Target, an RHS repeat-associated core domain-containing protein from Brevibacillus laterosporus: MPTLTPRLGIKKPLGNENVLRAPFNENWDTIDAKVATQAEFSSHAGAGGTAHVLATTKLAGFMSPEDKDALGSCNKYRSGYDATTQIYTVIEYKREDGTTYMTSVLSNKVGNVYKVDTRQYYSPNGITLGKREVYDITYDADGNPINEVMRK

Starting binder, a 65-residue minibinder: SLEMQRLQREMQQLQQQLQQAIYKIQHDSSDEKNEEAVERIFELFQQMEYVKQEMKKEEKRLRNQ

Predicted complex (target, then binder):
């Protein structure tokens, strides 16, 4: 009986065996079934979407489109000036293409400070709402912000 | 064009409503009213961005005619 190659299971006749058509042709069928085509390799190697696992905080993987978007640089545009506190209450973060990445709005005014920052994220079309985060801001005795802690 | 003028008036209306919502946050310490105003601000930014995109489409249409 032929021996088999360890990876693909190709039949290798022993030194005292004839090369027979059926086992020989089975080897070609095995190769055809198991070898990736150049197109299959190129498609997988260049594929996005679900072809590759995404990274988690614990396991390496490909970067998601959402994570790539979050790593991009943004221009900041401040508005909603409050003259009594000298604070701009709205910050719009825009991507390089001018679409809105995130808007930050200060609220819960106590004395001369705002204690809440609400952040609304937008998808790359600049319109569809993404996640929303709410941060509580604490201040020192001089009114300097010292902590910004996300609400659960 | 008449469509561009309509979009410009809509933008002006949205900007006025935005100023009103921001004013409420600056002058009203009620947590409930602040939450409503913040929500309204995000809605207004969403609507304003939609109008901006419609204005860009109209500019392209006029340029190509």

The site is a face of the target's β-strands and the loops around it. From binder helix 1, I22 rests on target G80 and V90, and Q26 hydrogen-bonds to the backbone of target G80 and Y81. Helix 2 lays V38, I41, F42 and F45 across the strands, then reaches the target loop around I127.

All the complexes here are computer models, so both structures and binding outcomes are predicted rather than measured. Swaps are always in the binder, and each mutant is built on and compared with the baseline, the best design so far.

## Mutant 1: V38Y and E49N

In helix 2, V38 sits against target T118, and E49 against target G126 and I127. This mutant is predicted to bind more weakly. Its placement is too uncertain to read new contacts. Tyrosine may be too bulky for the valine's spot, but either swap could be responsible.

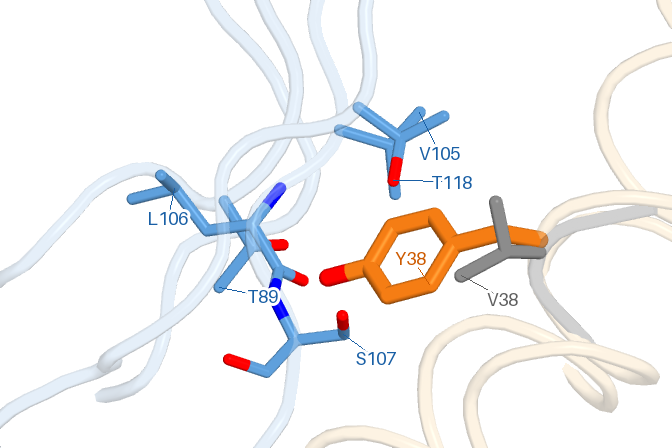
V38Y overlaid on the baseline pose near target T89, V105, L106, S107 and T118, with the old side chain gray, the new one orange and target residues blue. Here and below, any dashes link polar atoms that lie close in one sampled model; only those that persist from model to model count as bonds in the text.

## Mutant 2: E39Q and K52E

E39 forms a salt bridge with target R132, while K52, further along helix 2, lies near the similarly charged target K94. Predicted binding is about the same, so neither swap is kept. Q39 hydrogen-bonds to R132, and E52 has no lasting partner. Losing a salt bridge and relieving a repulsion may offset each other, or both may matter little.

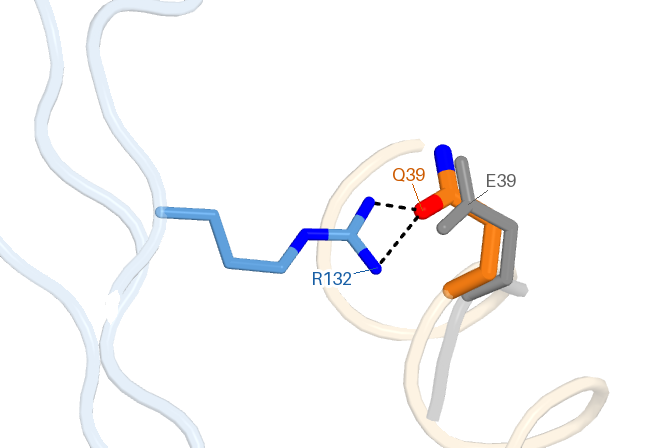
E39Q beside target R132.

## Mutant 3: V38N and F45V

V38 touches target T118, and the F45 ring covers target V90, E92 and T103. The pair is predicted to bind more weakly, and no reliable pose emerges. Both swaps plausibly reduce nonpolar packing on the strands, one by adding polarity and the other by shortening the side chain.

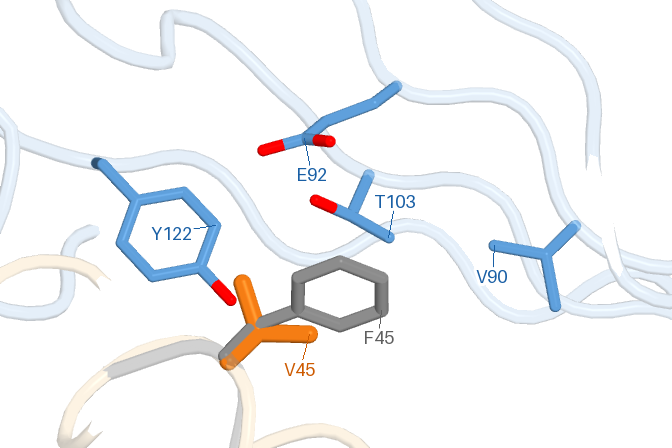
F45V overlaid on the baseline pose, with target V90, E92, T103 and Y122.

## Mutant 4: N34T and V38F

Early in helix 2, N34 leans on target S107 and hydrogen-bonds to the backbone of target N108, a turn before V38 meets target T118. The prediction is again weaker binding, without a trustworthy pose. Every mutant that replaces V38 has lost ground, which suggests a preference for a compact nonpolar residue, though each also carries a second swap.

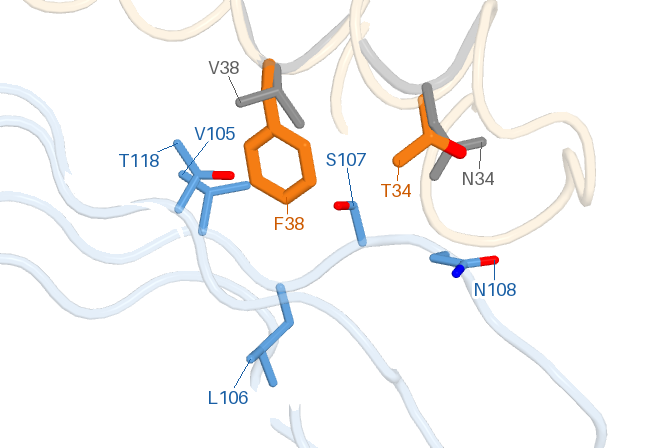
V38F and N34T overlaid on the baseline pose, with target V105, L106, S107, N108 and T118.

## Mutant 5: F42W

F42 lies mid-interface, against target T103, V105, T118, Q120 and R132. With tryptophan there, the design is predicted to bind more weakly. The complex cannot be modelled with confidence, but a reasonable inference is that the larger ring system does not fit among these neighbours.

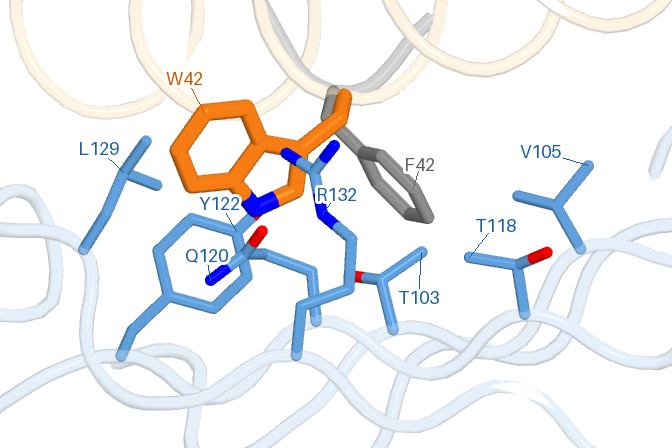
F42W overlaid on the baseline pose, among target T103, V105, T118, Q120, Y122, L129 and R132.

## Mutant 6: F42M

The same ring, spanning the strands from target T103 to R132, becomes methionine. Predicted binding is essentially unchanged, and the baseline keeps F42. M42 retains target V105, T118 and Q120, gives up T103 and R132, and hydrogen-bonds through its backbone to target Y122. A flexible nonpolar chain can apparently stand in for the aromatic ring.

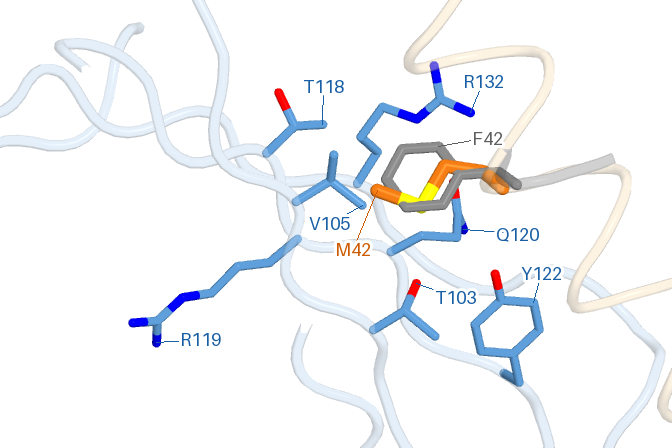
F42M among target T103, V105, T118, R119, Q120, Y122 and R132.

## Mutant 7: Q53K

Late in helix 2, Q53 hydrogen-bonds to the backbone of target N125 and rests on target I127. The swap makes no clear difference to predicted binding and is dropped. K53 keeps both contacts, probably because lysine is also a long hydrogen-bond donor. Nearby, binder E49 leaves I127 and sits near the negative charge of target E92.

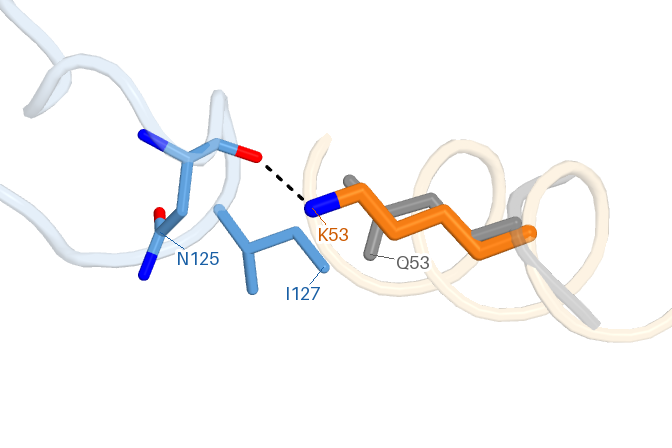
Q53K beside target N125 and I127.

## Mutant 8: N34Y and E39D

N34 contacts target S107 and the N108 backbone, and E39 pairs with target R132. This mutant comes out level in predicted binding, so the starting design remains the baseline. Y34 loses the hydrogen bond but lies against target S107, N108 and V116, which may be an even trade. The shorter D39 still makes the salt bridge.

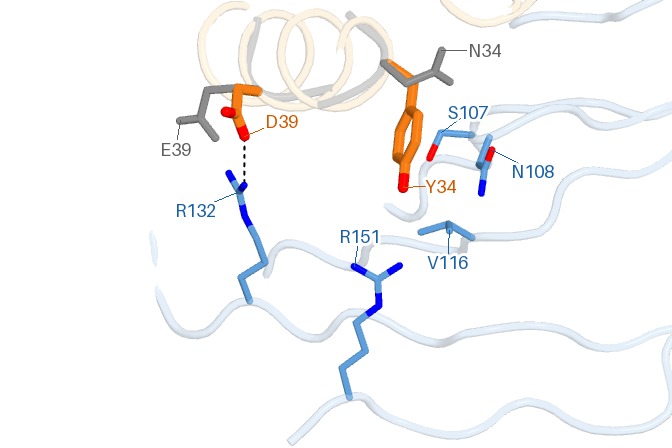
N34Y and E39D with target S107, N108, V116, R132 and R151.

## Mutant 9: F42I and E49N

F42 covers the strand patch around target V105, T118 and Q120, while E49 lies on target G126 and I127. Together the swaps give a design predicted to bind more tightly, and it becomes the baseline.

I42 sits against target Q120, Y122 and L129. N49 settles on target T99 and T100, hydrogen-bonding to the T100 side chain and the backbones of T100 and S123. Binder F45 gains target T100 and Y122, and binder Q46 also reaches Y122. Binder Y50 and Q53 leave target I127, and Q53 loses its bond to target N125.

A smaller residue at 42 may let the helix reseat, while a neutral amide at 49 suits backbone groups and avoids a negative charge near target E92. Neither swap can take sole credit, and E49N was also part of mutant 1, which lost ground.

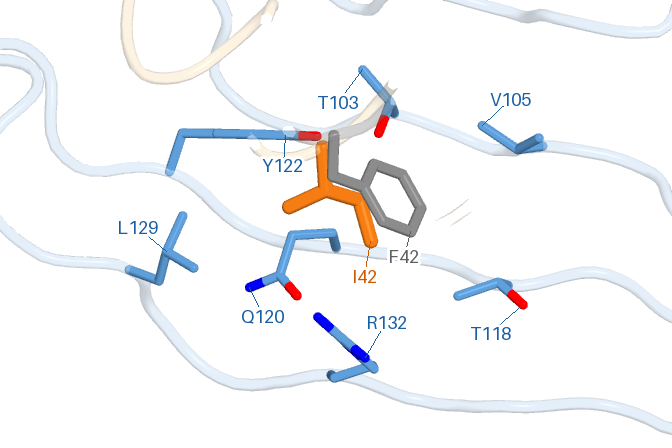
F42I among target T103, V105, T118, Q120, Y122, L129 and R132.

## Mutant 10: Y50F and K52R

Y50 now touches target G126. K52 salt-bridges target E92, rests on target G98 and T99, and hydrogen-bonds to the G98 backbone. Predicted binding holds steady, and the swaps are not carried forward.

F50 has no persistent contact. R52 keeps the salt bridge, remains near target K94, and exchanges G98 and T99 for a hydrogen bond to target T100. Binder F45 and Q46 lose some packing. Preserving the positive charge may be enough to make these rearrangements roughly neutral.

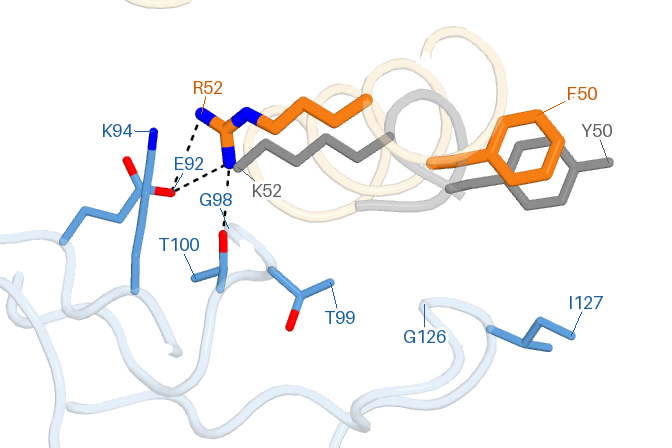
K52R and Y50F with target E92, K94, G98, T99, T100, G126 and I127.

## Mutant 11: D31E and K60A

At opposite ends of helix 2, D31 only grazes target N108 and K60 has no stable partner on the target. The mutant is predicted to bind more tightly, so both swaps join the baseline. E31 still just brushes N108, A60 makes no lasting contact, and binder N34 gains packing against target S107. These contacts do little to explain the gain.

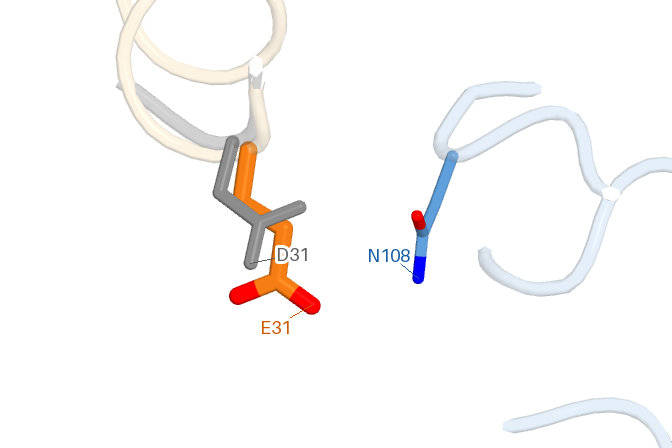
D31E near target N108.

## Mutant 12: I25M and N49H

I25, in helix 1, touches target S107. N49 lies against target T99 and T100 and hydrogen-bonds to T100. This combination is predicted to bind far more weakly.

M25 contacts target L106 and S107, while H49 touches target T99, P124 and G126 without any hydrogen bond. Binder Q26 trades its bonds to target Y81 and K109 for one to T89, and binder N34 loses S107. The missing bonds at 49 are a likely cause, but the disturbance around helix 1 could contribute.

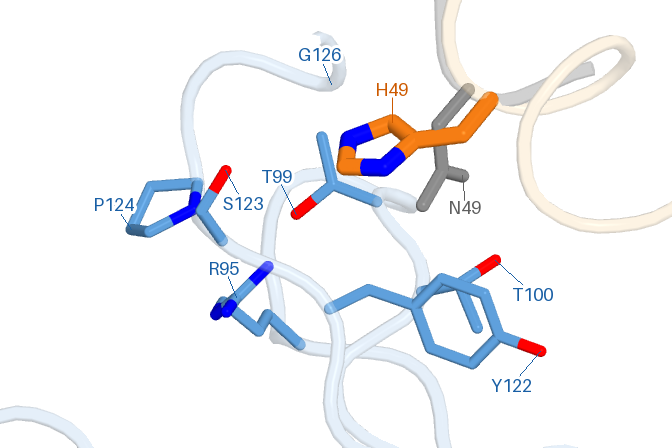
N49H among target R95, T99, T100, Y122, S123, P124 and G126.

## Mutant 13: Q20E

Q20 is in helix 1 and makes no consistent contact with the target. The glutamate version is predicted to bind more tightly and becomes the baseline. E20 has no regular partner either, so the contacts offer no explanation. An effect on helix stability or overall charge is possible.

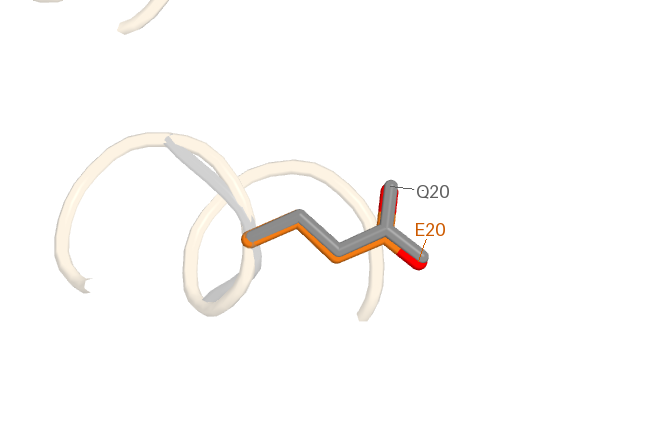
Q20E, with no target residue close enough to draw.

## Mutant 14: K24I and F45K

K24, in helix 1, has no settled target contact, whereas F45 covers target V90, E92, T100, T103 and Y122. The result is predicted to bind more weakly. I24 stays unengaged, and K45 forms a salt bridge with E92 but loses the ring's packing. Among other shifts, binder I42 loses target Y122. The new charge pair probably cannot repay the lost surface, although K24I may play a part.

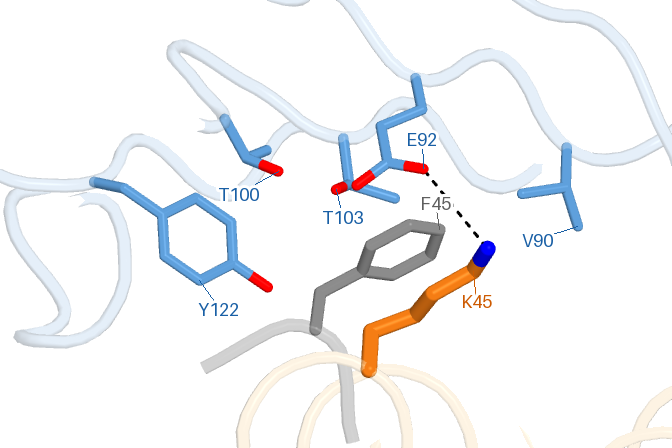
F45K with target V90, E92, T100, T103 and Y122.

## Mutant 15: E31D and F45G

E31 skims target N108, and F45 spans the patch from target V90 to Y122. Here the design is predicted to bind far more weakly. D31 still skims N108, but G45 hardly reaches Y122, and binder I42, Q46 and N49 each lose some packing. Glycine likely leaves a gap and destabilizes the helix. E31D also undoes a swap from mutant 11, so it may share the blame.

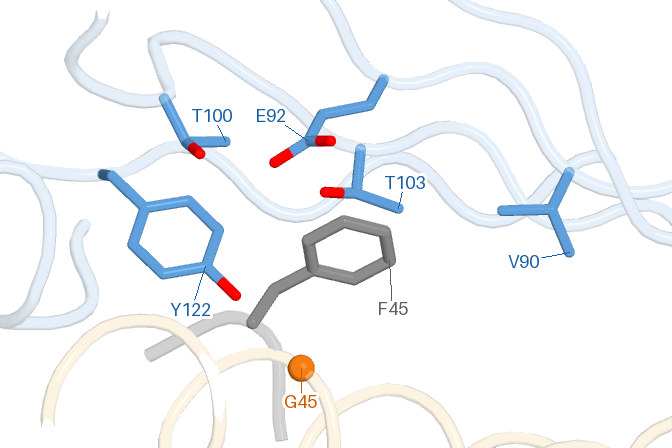
F45G with target V90, E92, T100, T103 and Y122.

## Mutant 16: N49Y

In this baseline, N49 rests on target T99 and T100 and hydrogen-bonds to the backbones of T100 and S123. With this swap alone, the binder is predicted to bind far more weakly.

Y49 touches target T99 and G126 but makes neither bond. Binder F45 loses target T100, and binder Q46 loses target G126 and its bond to the I127 backbone. As with histidine, a ring seems unable to replace a small amide between these loops.

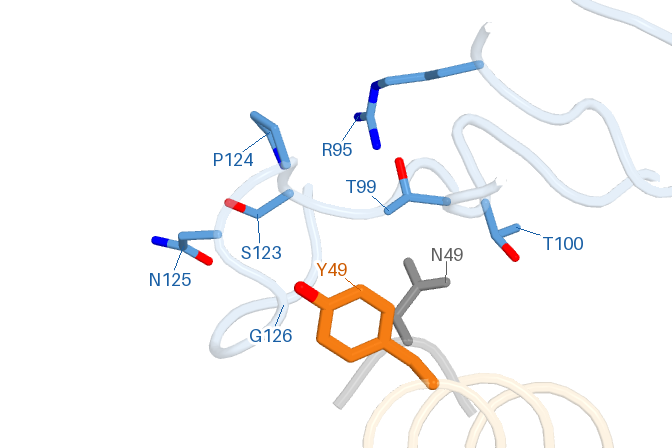
N49Y among target R95, T99, T100, S123, P124, N125 and G126.

## The best design and what the target wants

Mutant 13 is the best overall. It carries Q20E, D31E, F42I, E49N and K60A, and is predicted to bind far more tightly than the starting design.

Its sequence: SLEMQRLQREMQQLQQQLQEAIYKIQHDSSEEKNEEAVERIIELFQQMNYVKQEMKKEEARLRNQ

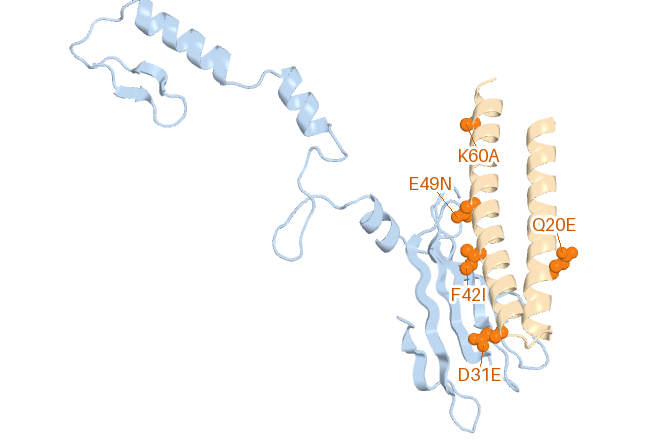
The whole final complex, with the target pale blue, the binder pale orange and side chains that differ from the start as orange spheres.

The predictions favor a nonpolar helix face on the target's strands: compact valine at binder position 38, isoleucine at 41, a moderately sized hydrophobe at 42 and phenylalanine at 45. Beside it, they favor asparagine at 49, bonding to the backbones of target T100 and S123, in combination with isoleucine at 42.

Around that core, binder I22 and I25 add packing, Q26, N34, Q46 and Q53 bond to loop backbones, and E39, K52 and K56 pair with target R132, E92 and D97, respectively. Positions 34, 39, 50, 52 and 53 tolerate some change, while 22, 26, 41, 46 and 56 are untested. The predictions also favor E20, and E31 together with A60, for reasons the contacts leave unclear.

They disfavor tryptophan at 42 and tyrosine at 49. On the less direct evidence of paired swaps, they also argue against histidine at 49, aromatic or polar residues at 38, and giving up the ring at 45.